The target was a copper-binding protein from an unclassified Phenylobacterium.

Target sequence, possibly a single domain: MTRLSIAGLTAALMLAAGGAQAHHGWASYSDRESQVSGVVEDASLGQPHGLIRVKTAQGVWNVMLAPPAAIERSGLTLAAIPKGTQVTARGHKRLDGTLEIKTERLVVAGKTFDLYPQRD

Starting nanobody, numbered sequentially along the chain: QVQLVESGGGMVQPGGSLRLSCAASGFTISKHIISWVRRAPGKGPEWVSYIGRSASFKDYADSVKGRFTISRDNAKNTLYLQMNSLKPEDTALYYCARLRDSEEGTSYDIWGQGTQVTVSS

Predicted structure:
Amino acid sequence: MTRLSIAGLTAALMLAAGGAQAHHGWASYSDRESQVSGVVEDASLGQPHGLIRVKTAQGVWNVMLAPPAAIERSGLTLAAIPKGTQVTARGHKRLDGTLEIKTERLVVAGKTFDLYPQRD
Amino acid sequence: QVQLVESGGGMVQPGGSLRLSCAASGFTISKHIISWVRRAPGKGPEWVSYIGRSASFKDYADSVKGRFTISRDNAKNTLYLQMNSLKPEDTALYYCARLRDSEEGTSYDIWGQGTQVTVSS
């Protein structure tokens, strides 16, 4: 989706026409919301989207975040998630068994950072 | 109209330093996320760094972390990239680009023409 096209129409129009389009961005992920909790090993808020590597009892998870504009709007910064920080990612786990979650909300120290506010 | 213009490129020896500038006109640079992106000869674009609306919202590609520093002077409507400890693999055409405000992906709606950085003996 780009602002250059009329496809930059309002969210309401995109919902009416783009129900399948929203699912395409999330099609490799479970429909059920899940959580991954653990300790930050490494974090990047770079391009094309943010990523936190989170150590858990099951191994190290790829906690996929949003593109930079959405991260900035959520208020999340690298200063909030140094190595060693406890985090909980709420989102949708990858269907193919990869230890990966596409994150809608990140919880750090009791504060929730809403990365995809349009998804509720 | 809206424009980004890079400057400050040149030829330097390995280990040298350069400071690139990106002057914006037609819009306020601090109201957008602006990235540095580079293209090495024969290669696709590689993201280098960005700075957000807040100057504290910034990050770097792993390949340049610790060597490059992004900054912004709002009064001059200008973005900078301080490049230290330069290596031959940093040789590229460097662009600044304005990030499109999108929830679904990353794309740029304004690009500069680029400034060449060449690191060689």

Nothing was measured at the bench; all structures and outcomes here are computed predictions.

The first mutant, R53K in CDR2, was predicted to leave binding about the same. The binder's Arg53 had rested against target Glu72 and hydrogen-bonded to it through the backbone, and Lys53 did both in a shifted pose. Either long, basic side chain apparently served. The starting design remained the running best.

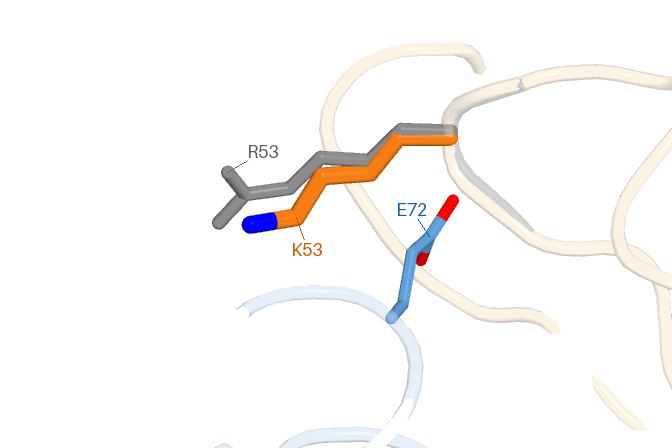
R53K beside target Glu72, with the old binder overlaid on the new pose, the old side chain gray, the new one orange and the target blue. Dashes in these pictures mark polar contacts in a single prediction; a bond that most other predictions lack is treated as absent in the text.

T106E, in CDR3, was predicted to boost binding and became the running best. Thr106 had hydrogen-bonded to target Gln47 and touched Pro48 and Pro67. Glu106 instead lay against target Pro67 and Ala69 and bonded to the Ala69 backbone, which suggested that its carboxylate could reach an exposed amide. As the pose shifted, binder Asp101, Tyr108 and Trp111 met target Ala69, Leu13 and Leu9, respectively, while binder Ile33 left target Pro68.

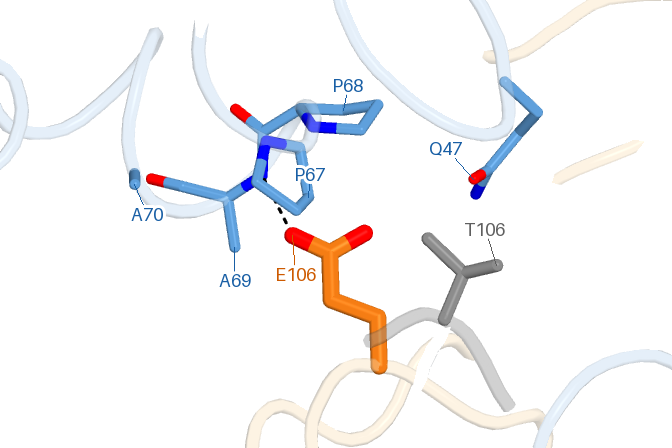
T106E with target Gln47 and Pro67 to Ala70, the old binder overlaid on the new pose.

Combining Y50K and S54G in CDR2 with Y108A in CDR3 was predicted to diminish binding sharply. Tyr50 had covered target Leu45, Gly46 and Pro68 and bonded to the Leu45 backbone. In a different pose, Lys50 bonded to target Ser44 and the backbone of Gly46, Gln47 and His49. Gly54 lost the bond to target Glu72, and Ala108 lost the tyrosine's contacts with target Thr10, Leu13 and Gln47. The new polar contacts may have been poor compensation for two aromatic rings, but no mutation was isolated.

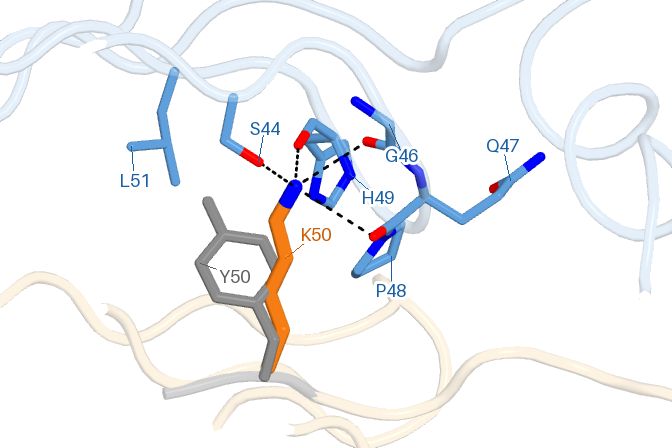
Y50K with target Ser44, Gly46, Gln47, Pro48 and His49, the old binder overlaid on the new pose.

The CDR3 mutation G105A was predicted to diminish binding greatly. Neither glycine nor alanine held a steady target contact, yet the pose moved: binder Glu106 and Asp101 lost target Ala69, and binder Arg53 approached the like-charged target Arg73. Glycine permits backbone angles that alanine disfavors, so the loop may have needed that freedom.

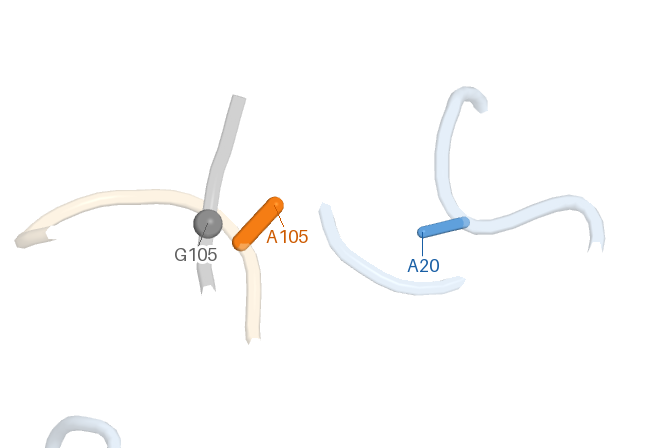
G105A with target Ala20, the old binder overlaid on the new pose.

The next mutant joined K31D in CDR1 to G105W and the reversion E106T, and predicted binding was much diminished. Position 31 made no steady contact in either form, and Trp105 only grazed target Pro67. Thr106 turned to target Gln47 and Pro48, giving up the Ala69 backbone bond. Losing the glutamate and the glycine could both have contributed.

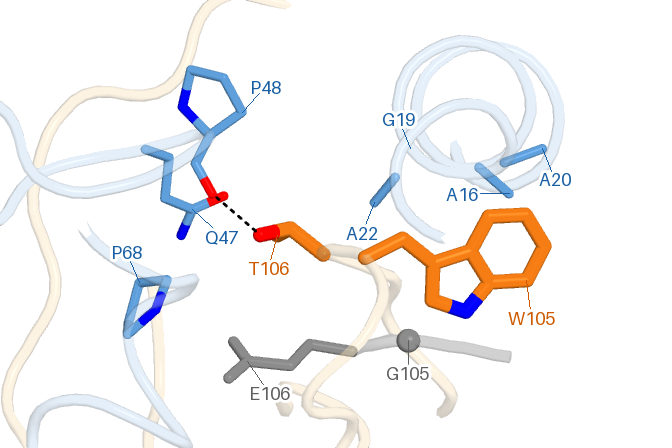
E106T and G105W among target residues including Ala20, Gln47, Pro48 and Pro68.

G52H, in CDR2, was predicted to diminish binding severely. Gly52 had only brushed target Glu72, and the mutant could not be placed reliably on the target. There may have been no room for a histidine ring, though no dependable contacts were available to confirm this.

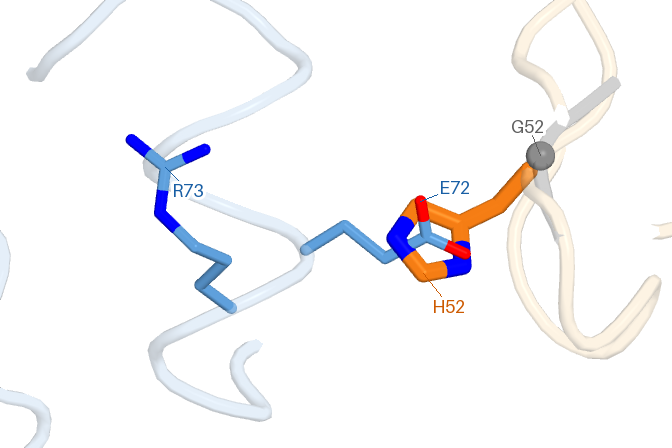
G52H overlaid on the earlier pose, with target Glu72 and Arg73.

Together, I33R in CDR1, F57L in CDR2 and G105A were predicted to diminish binding steeply. Ile33 had touched target Ala69, and Phe57 had lain across target Pro68, Ile71 and Glu72. The mutant had no trustworthy pose. Since G105A had been very costly alone, the effects of the other two mutations remained unknown.

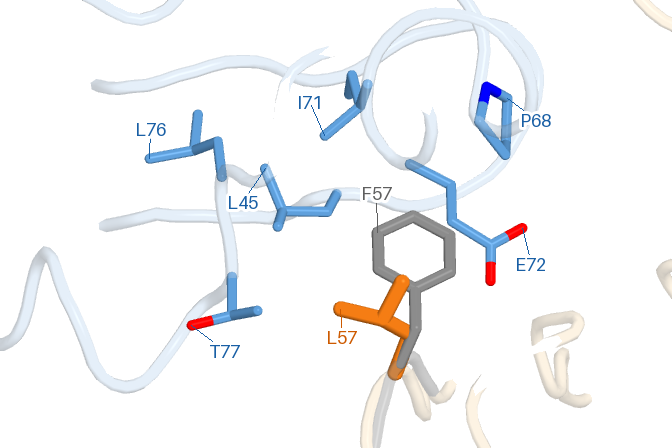
F57L overlaid on the earlier pose, with target residues including Pro68, Ile71 and Glu72.

Predicted binding was also heavily diminished by R53P, F57L and E106R. Arg53 had formed a salt bridge and a backbone hydrogen bond with target Glu72, Phe57 had covered the same helix, and Glu106 had bonded to target Ala69. Proline lacks an amide hydrogen, leucine offers less surface than phenylalanine, and arginine reverses glutamate's charge. Any of these might have mattered, but no reliable pose emerged.

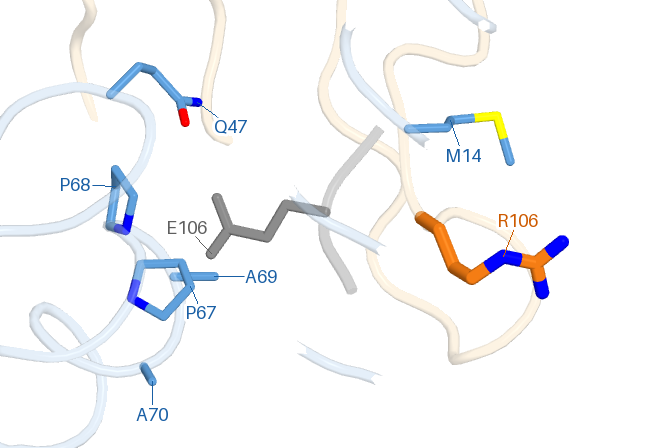
E106R overlaid on the earlier pose, with target Met14, Gln47 and Pro67 to Ala70.

E106D was predicted to diminish binding, so the T106E design stayed the running best. Asp106 only skimmed target Gln47 and Pro48, losing the glutamate's contacts with Pro67 and Ala69. The binder also let go of target Leu9 and Leu13. Because aspartate keeps the charge but is one methylene shorter, reach seemed to matter here.

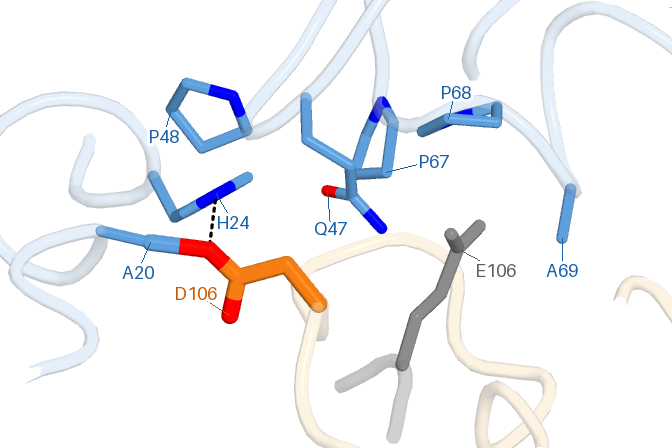
E106D with target residues including Gln47, Pro48, Pro67 and Ala69.

D59N, in CDR2, was predicted to boost binding and joined T106E in the running best. Asp59 had bonded to the backbone of target Leu45 and Gly46 and touched Leu45 and Leu78; Asn59 kept only the packing against Leu45. Binder Ile33 regained target Pro68 as binder Phe57 lost it. The contacts did not readily explain the gain, although a neutral amide may be easier to bury beside leucine than a carboxylate.

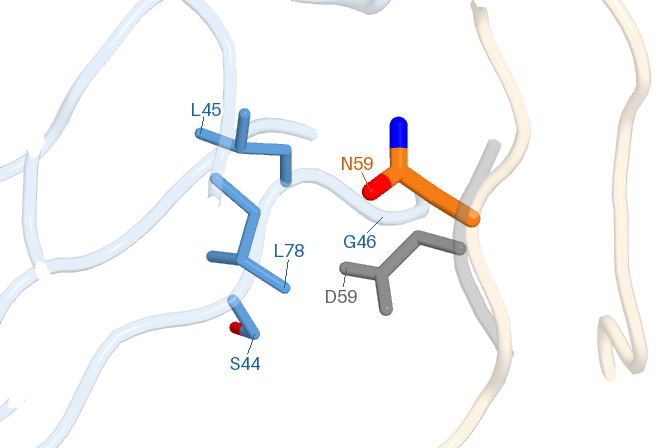
D59N with target Ser44, Leu45, Gly46 and Leu78.

The reversion N59D, accompanied by L99E and G105D in CDR3, was predicted to diminish binding strongly. Asp59 recovered its bonds to the backbone of target Leu45 and Gly46. Glu99 bonded to target Gln47 and met Pro68, where Leu99 had made only glancing contacts, and Asp105 grazed target Pro67. However, binder Glu106 came away from target Pro67 and Pro68. The added hydrogen bonds may have been outweighed by charge burial or by loss of the glycine.

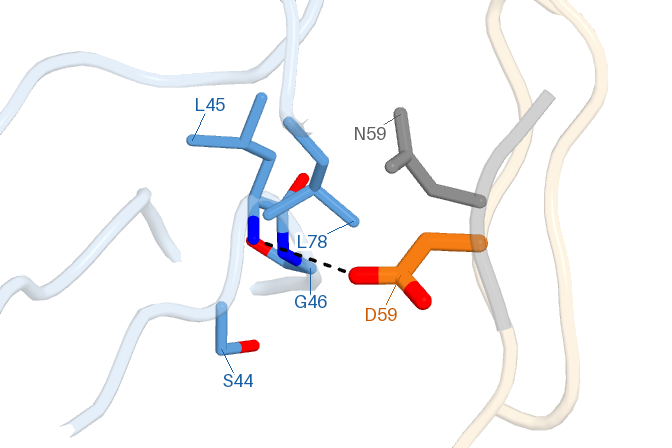
N59D with target Ser44, Leu45, Gly46 and Leu78.

A CDR3 mutant carrying D101F, S107V and Y108E was predicted to diminish binding and was not kept. Phe101 still touched target Ala69 but lacked the aspartate's salt bridge to Arg73. Val107 lost the serine's contact with target Leu15, while Glu108 preserved the tyrosine's hydrogen bond to target Gln47. The cost could not be assigned to any one change.

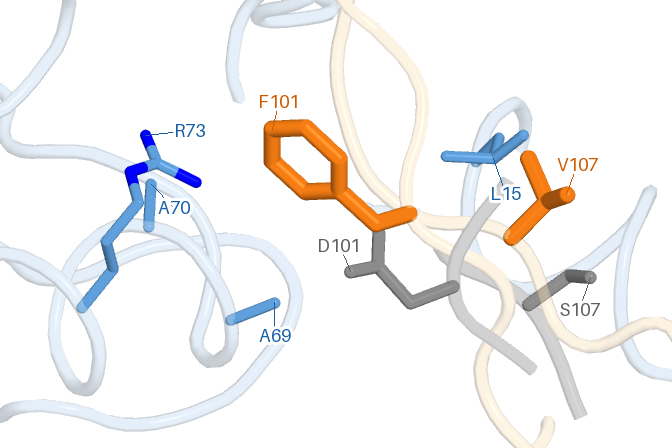
D101F and S107V with target Leu15, Ala69, Ala70 and Arg73.

K31D with the CDR3 mutations S102D and E103D was predicted to boost binding, and all three entered the running best. None of the old residues had steadily contacted the target, and of the new ones only Asp103 brushed it, at Pro67. In the shifted pose, binder Leu99 met target Pro68, and binder Glu104 settled against target Pro67 and formed a backbone-to-backbone bond with Ala69. Binder Arg53 moved away from target Arg73, while binder Asp101 lost target Ala69 and Arg73. The benefit therefore looked indirect and belonged to the set as a whole.

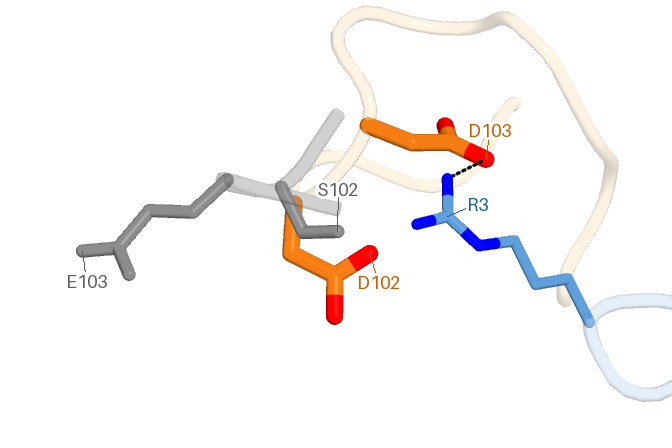
E103D and S102D with target Arg3, the old binder overlaid on the new pose.

Y50V was predicted to diminish binding drastically. Tyr50 had spanned target Leu45, Gly46 and Pro68 and bonded to the Leu45 backbone, whereas the valine mutant found no convincing pose. A short hydrophobic side chain apparently could not stand in for the ring and its hydroxyl.

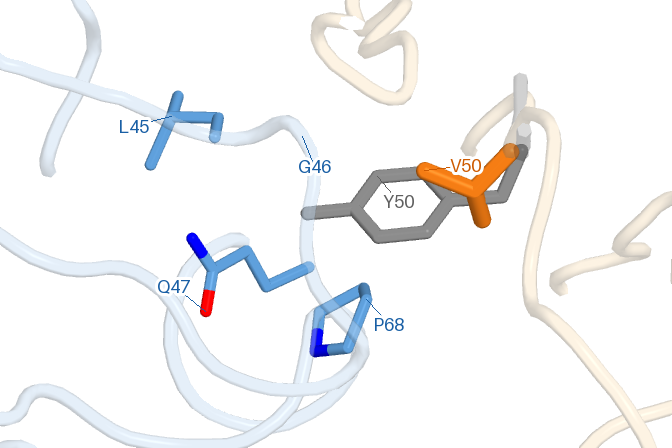
Y50V with target Leu45, Gly46, Gln47 and Pro68.

With I33Y in CDR1, predicted binding was greatly diminished. Ile33 had fitted against target Pro68 and Ala69, and the mutant's placement was uncertain. Tyrosine was perhaps too bulky for the space at the start of the target helix.

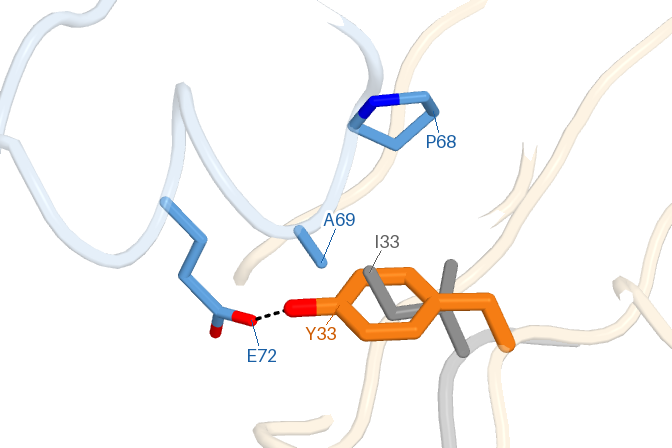
I33Y with target Pro68, Ala69 and Glu72.

Y50G was predicted to diminish binding by a wide margin. It removed the side chain that had linked target Leu45 and Gly46 with Pro68, and no dependable pose remained. As with valine, this pointed to a need for the tyrosine's size, its hydrogen bond or both.

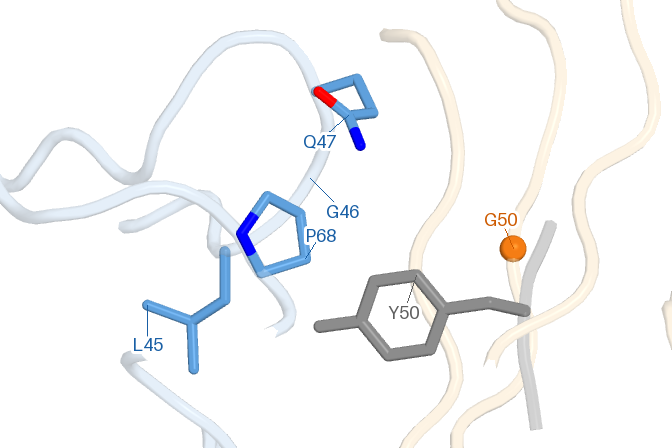
Y50G with target Leu45, Gly46, Gln47 and Pro68.

The best design overall carried K31D, D59N, S102D, E103D and T106E. It was predicted to bind far better than the starting nanobody, with a confidently modelled interface.

Final sequence: QVQLVESGGGMVQPGGSLRLSCAASGFTISDHIISWVRRAPGKGPEWVSYIGRSASFKNYADSVKGRFTISRDNAKNTLYLQMNSLKPEDTALYYCARLRDDDEGESYDIWGQGTQVTVSS

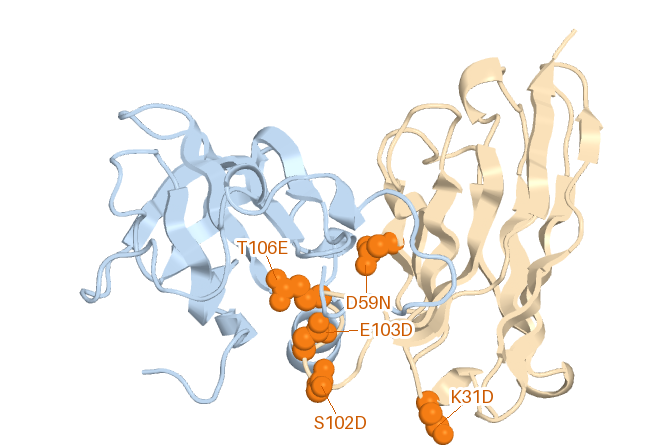
The whole final complex, with the target pale blue, the binder pale orange and the side chains that differ from the start as orange spheres.

The predictions favored a binder that covered both the target's Leu45 to Gln47 loop and its Pro67 to Arg73 stretch, which is mostly helical. Aromatic and aliphatic side chains supplied the packing. Binder Tyr50 bridged the two regions, framework Trp47 lay on target Gly46 and Gln47, binder Ile33 and Leu99 met target Pro68, and binder Phe57 covered target Ile71 and Glu72. Among the polar contacts, binder Arg53 and Ser54 held target Glu72, and binder Tyr108 bonded to target Gln47. Lysine did about as well as arginine at binder position 53, and neutral asparagine was preferred to aspartate at 59.

In CDR3, the predictions favored glycine at 105 and glutamate over threonine or aspartate at 106. In the final model both residues bonded to target Gln47 through their backbones, while binder Glu104 engaged target Ala69 and formed a salt bridge with Arg73. Aspartates at binder positions 31, 102 and 103 were supported only as a group. The clearest changes to avoid in the binder were shrinking Tyr50, placing a bulky ring at 33 or 52, replacing Gly105 and shortening Glu106.